The starting design is a 92-residue minibinder against a single-strand DNA-binding protein from Dermacoccaceae.

The target sequence, possibly one domain of that protein: MTTTPPPDTLVHCNEVHLIGVVRAEPEVRTLPSGDEIVALRVAVERAAADRRSARSPRSDLFDVTCFSAATRRTGRSLADGDLVELRGAMRRNVRRGPGGVTSRMDLEARTLSRRSPRRSAG

The starting binder: GEPEIYLAMTLSIQEDEDGDIWVNLMVDPPEKVGDDEPIQPQDRFMLDKKAKDRAEAERIMRELYERFKGKANVPLTAAEVEAFQAEIKKLR

Predicted starting complex, target first:
């Protein structure tokens, strides 16, 4: 868009930006469609202002999914302990099961960048 | 009949860690009707095309846009969705 938008125009927004540490090895999964995805877990430290006591959790663990070839390629290169930066969207995934409907929140990575040094190929 | 399926589609140009350039078409079917809460859509599916440079990526993206814009956010039957998925697989 190259023109000035009308005043007071609002659009919906769903944007997430995280910098954190990969936990566990990335997992490649196959969807029923036959497409592959890469699943990551990313731990993000809580700001000191968000911790109520010394015993409060120090970080939050997020499930992150890489759907595109570009984010899958980067995701497959990561390992436990790597620092990553991602931008994406929060998605609510709803599943129907024998006991009813359940839901969980996942982050869809639209961009995914390694911020830790790459490891030597040896 | 009974159209129940609306597809959301996103086109983008992306660069991976190796510097390779990709065009991605991501398709999200809407969630099935169920309880009072939205039901998660069926699994998404996608098309990825590697491009030699950005100019080629832009051409591919425009071609995909023109080819599939008529299927985005319109009611489709399950059979039409299956046909669309088959078309995507042929383009891979």

The binder lays its strands across target residues F67 to A70. Its M26 and M46 rest against target F67, while its Q14 hydrogen-bonds to target S68. Around this patch, the binder's acidic E17, D18, E37 and D48 pair with target arginines, and its R44 and R92 pair with target E108 and D35, respectively. All structures and outcomes here are computed rather than measured, with each change judged from the predicted interface. Every trial alters the reference, meaning the best binder so far.

Does D16→E/D18→E/D35→N leave binding intact? No, it severely impairs predicted binding. In the reference, binder D16 lies against target A70 and R73, binder D18 forms a salt bridge with that arginine, and binder D35 has no steady partner. The variant cannot be reliably placed on the target. Longer acids may fit poorly around the arginine, but no single change can be blamed.

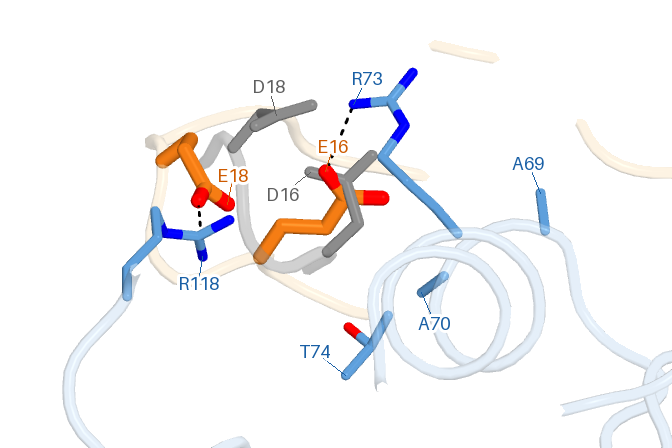
Binder changes D16→E/D18→E near target A70, R73 and R118, with old side chains gray, new ones orange and target residues blue. These views use one predicted model apiece and draw its polar contacts as dashes; the text goes by what most predictions agree on, which may be fewer bonds.

Is the K32→R variant an improvement or a regression? Neither; its predicted binding is on par with the reference. The swap keeps a positive charge in a binder loop, and neither side chain makes lasting contact with the target.

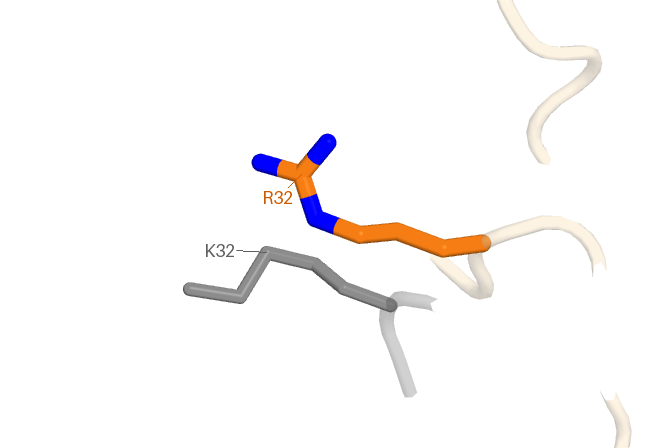
K32→R, with the old binder laid onto the new pose and no target residue close enough to draw.

Does Q14→I/D18→N/D43→Q favour binding or disfavour it? The prediction strongly disfavours it, and no convincing complex emerges. Isoleucine cannot make the glutamine side chain's hydrogen bond to target S68, and asparagine lacks the charge that pairs with target R73. Either loss could matter, and binder D43, though it only grazes target P32, cannot be excluded.

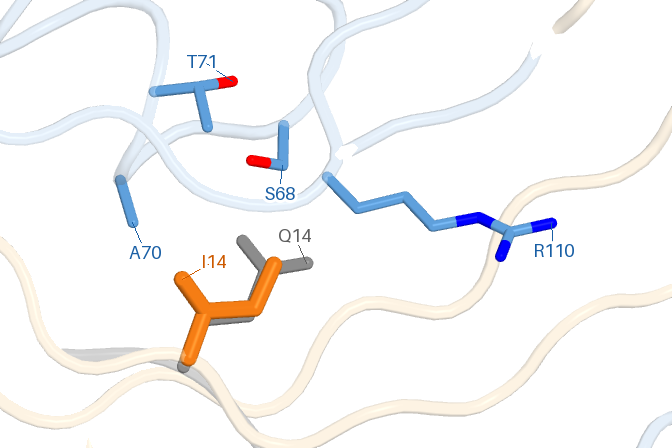
Q14→I beside target S68, A70 and T71.

Does the E17→A/Q40→Y/F45→Q variant hold onto the target as well as before? No, it is predicted to hold on far less well, and its placement becomes uncertain. Binder E17 forms salt bridges with target R114 and R118 and a hydrogen bond to target S77, none of which an alanine side chain can supply. The trial also replaces binder Q40, which bonds to the backbone of target V94, and binder F45, a strand residue that hardly meets the target but might support the fold. Their effects cannot be separated.

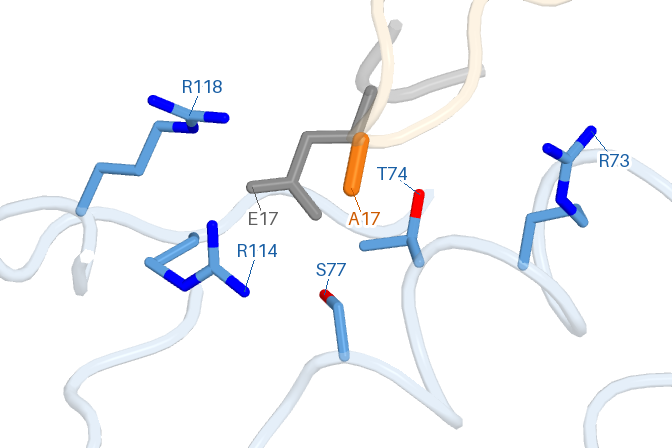
E17→A among target T74, S77, R114 and R118.

Does K32→H compromise binding? No, it matches the reference in the prediction. Histidine, like lysine and arginine, finds no steady partner here, suggesting that this loop position needs no full positive charge.

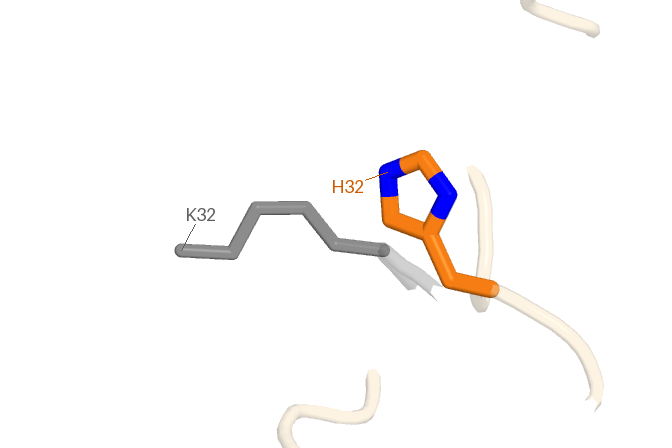
K32→H, with the old binder overlaid on the new pose and no target residue within drawing range.

How should the V33→K variant rank against the reference? Level with it in predicted binding. A small hydrophobic side chain becomes long and charged, probably tolerated because neither version settles against the target.

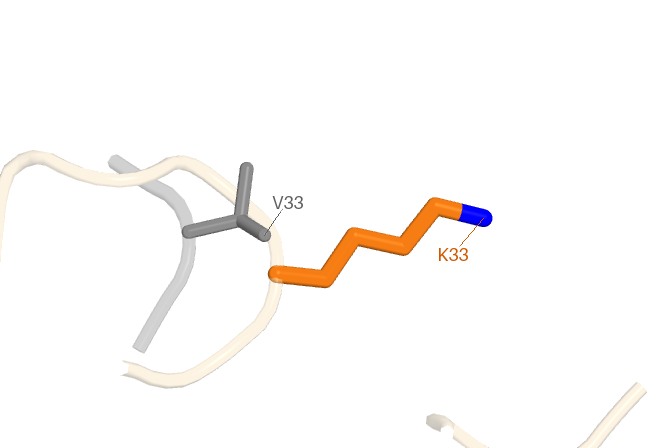
V33→K, with the old binder superposed on the new pose and no target residue near enough to show.

Does M46→L leave binding intact? No, it impairs modelled binding. Leucine on the third strand keeps the backbone hydrogen bond to target D35 and still touches target D35 and F67, but elsewhere binder E17 loses contact with target T74. The local contacts do not explain the decline; perhaps branched leucine fits less comfortably than flexible methionine.

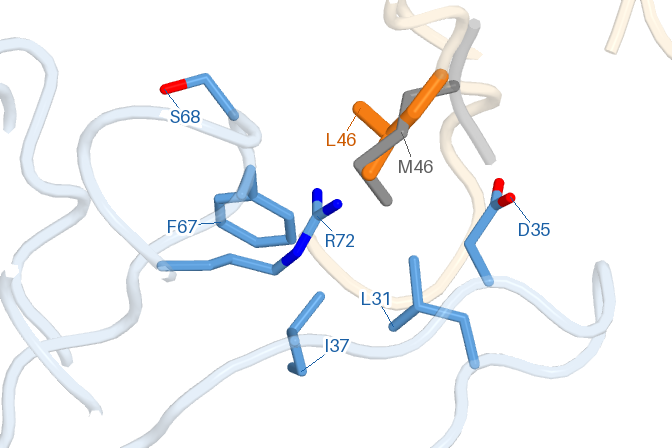
M46→L near target D35, I37 and F67.

Is the Q14→N/D43→W/R44→W variant an improvement or a regression? A large predicted regression, with no dependable binding arrangement. Binder R44 lies against target F67 and pairs with target E108, a salt bridge tryptophan cannot make. Adjacent bulky rings may also crowd the binder loop, while the shorter asparagine may fall short of target S68.

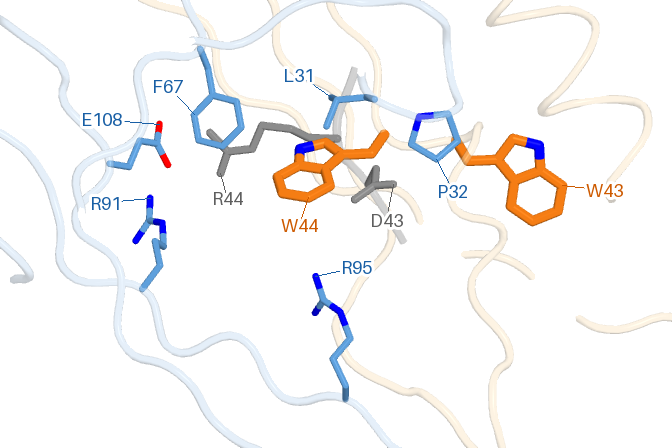
D43→W/R44→W near target P32, F67, R91 and E108.

Does R92→K favour binding or disfavour it? Neither, the prediction suggests. Lysine at the binder's end preserves the salt bridge to target D35, so either positive side chain seems adequate. Binder M46 loses its backbone hydrogen bond to that aspartate without evident cost, and the starting design remains the reference.

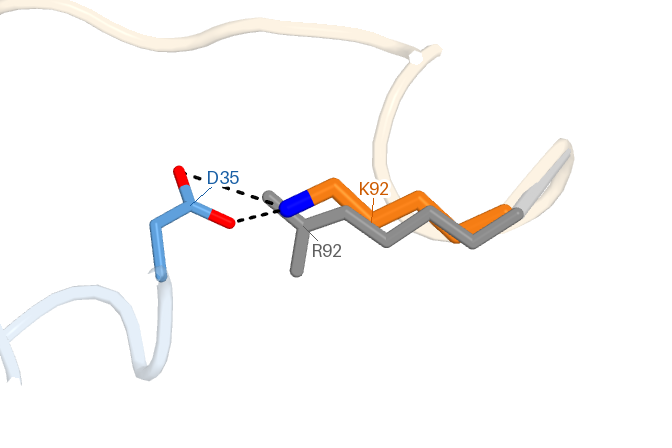
The binder's R92→K beside target D35.

Does the Q14→E/Q40→Y/P41→N variant hold onto the target as well as before? Yes, and it is predicted to hold on better. Binder E14 keeps the hydrogen bond to target S68 and adds one to the backbone of target A70, near the start of a helix, where negative charge is often welcome. Binder Y40 gives up glutamine's bond to target V94 and merely brushes target R92, while binder N41 lightly touches target R91 and E108, where proline had no steady contact. Elsewhere, binder E17 trades target T74 for a salt bridge with target R73, and binder N24 bonds to the backbone of target A69. The credit cannot be divided, and all three changes enter the new reference.

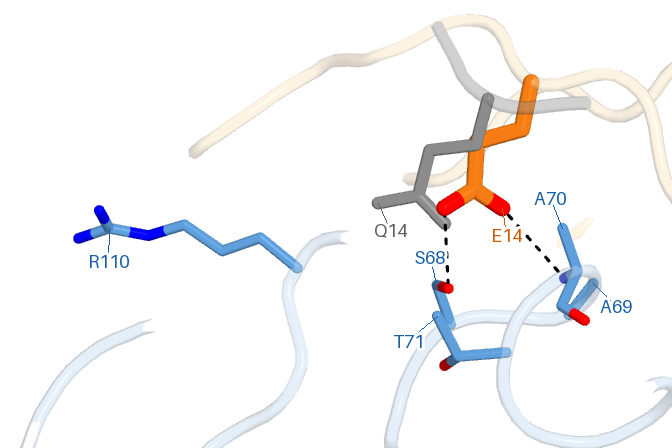
Q14→E beside target S68, A69 and A70.

Does E17→V/E37→D/N41→L compromise binding? Yes, computed binding weakens. Valine touches target T74 and S77 but forfeits the salt bridges to target R73, R114 and R118, a plausible cause. Binder position 37 has no steady contact with either acid. Binder L41 gains packing against target F67, R91 and N93, and nearby binder aspartates pick up target R73 and R118, apparently without making up the loss.

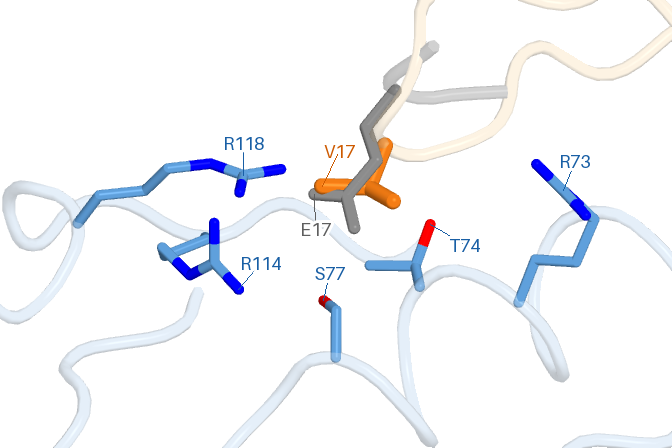
E17→V among target R73, S77, R114 and R118.

How should the R44→H variant rank against the reference? Far below it in predicted binding. Histidine retains the backbone hydrogen bond to target S33 and the contact with target F67, but the salt bridge to target E108 disappears, as does binder E17's to target R73. Since this change comes alone, arginine's reach and charge look important here.

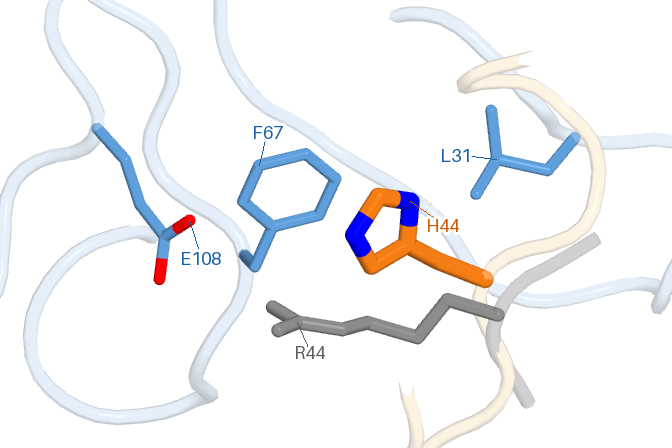
R44→H near target L31, F67 and E108.

Does M26→T leave binding intact? No, it is expected to impair binding. Methionine reaches from the second strand to target F67 and S68, whereas threonine makes no lasting contact. The shorter, more polar side chain probably leaves the aromatic ring less well covered.

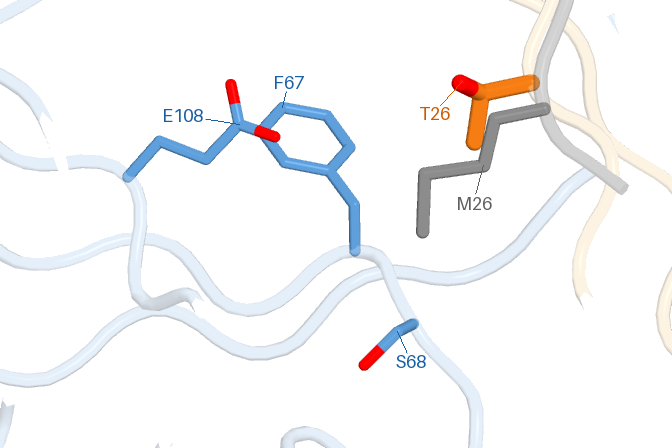
M26→T near target F67, S68 and E108.

Is the Y40→K variant an improvement or a regression? Neither; modelled binding is on par, so tyrosine stays. Tyrosine skims target R92 and lysine skims target V94, suggesting that the ring contributes little in this reference.

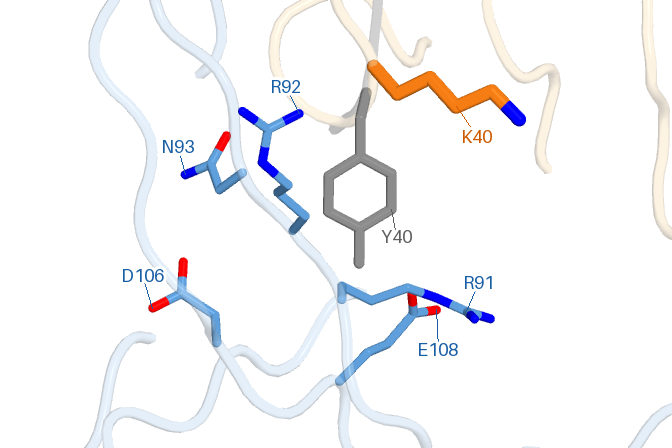
Y40→K near target R91, R92 and N93.

Does E14→Q/Q42→Y/Q85→K favour binding or disfavour it? It disfavours predicted binding. Restoring glutamine keeps the bond to target S68 but drops the one to the backbone of target A70. Binder Y42 swaps a faint touch on target P32 for packing against target L31 and R95, while K85, in a binder helix, loses a glancing contact with target S33. The result fits a preference for glutamate at binder position 14 without isolating it.

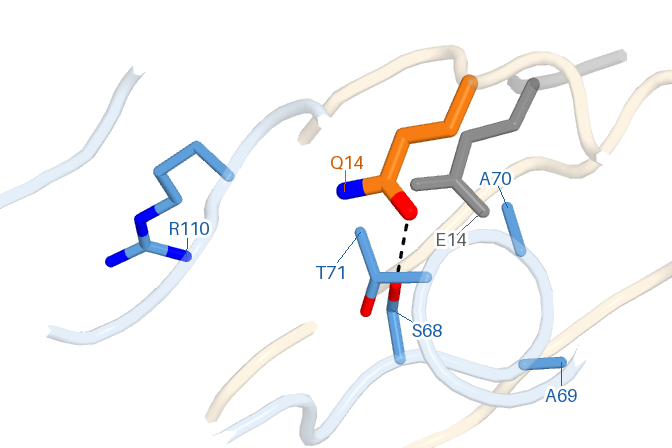
E14→Q beside target S68, A69 and A70.

Does the P30→Y variant hold onto the target as well as before? Yes, and even better in the prediction, so it becomes the reference. Neither proline nor tyrosine at this second-strand position steadily contacts the target. Instead, binder I39 now meets target R95, and the backbone of binder Y40 hydrogen-bonds to target V94 and R95. The effect seems indirect, perhaps because replacing rigid proline lets the following loop settle differently. Binder E14 loses its bond to the backbone of target A70, so that bond appears dispensable.

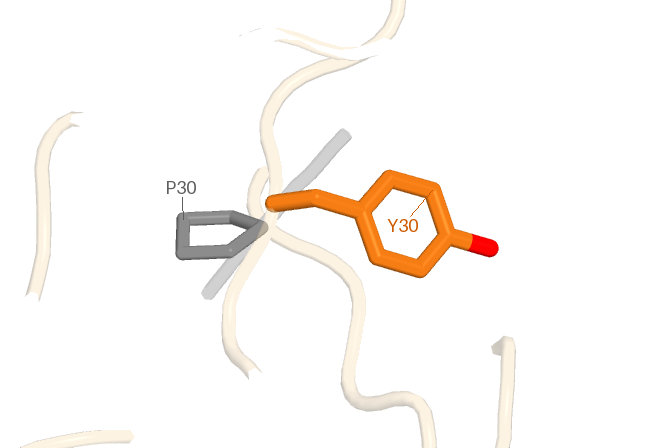
P30→Y, with the old binder laid onto the new pose and no target residue close enough to draw.

The best design overall carries Q14→E/P30→Y/Q40→Y/P41→N. Its interface is modelled with confidence, and its predicted binding is far better than the starting design's.

Its sequence: GEPEIYLAMTLSIEEDEDGDIWVNLMVDPYEKVGDDEPIYNQDRFMLDKKAKDRAEAERIMRELYERFKGKANVPLTAAEVEAFQAEIKKLR

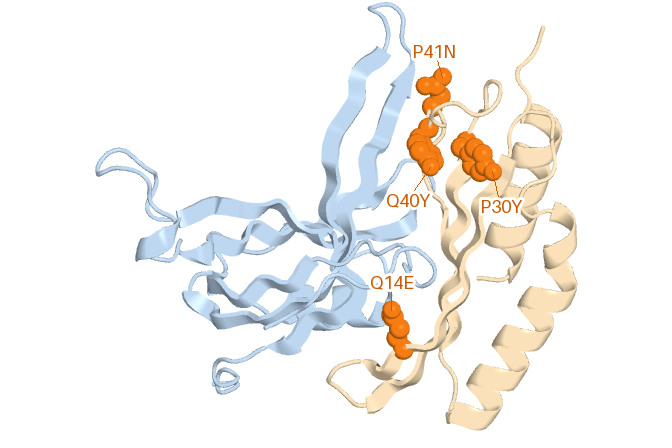
The whole final complex, with the target pale blue, the binder pale orange and side chains that differ from the start as orange spheres.

Against this target, the predictions favour long, flexible hydrophobic side chains on target F67, supplied by binder M26 and M46, surrounded by complementary charges. The clearest case is binder R44, reaching target E108. Acids at binder positions 17 and 18 suit target R114, R118 and R73, and glutamate at binder position 14 suits the helix start beside target S68, although that evidence comes from combined changes. Arginine or lysine at binder position 92 serves target D35. The predictions also favour tyrosine over proline at binder position 30, with binder residues 39 to 41 running along target V94 to R96, and tolerate the substitutions tried at binder positions 32 and 33. They argue against shortening or branching the methionines, replacing binder R44 with a shorter, largely neutral residue, and removing acids that face the target's arginines.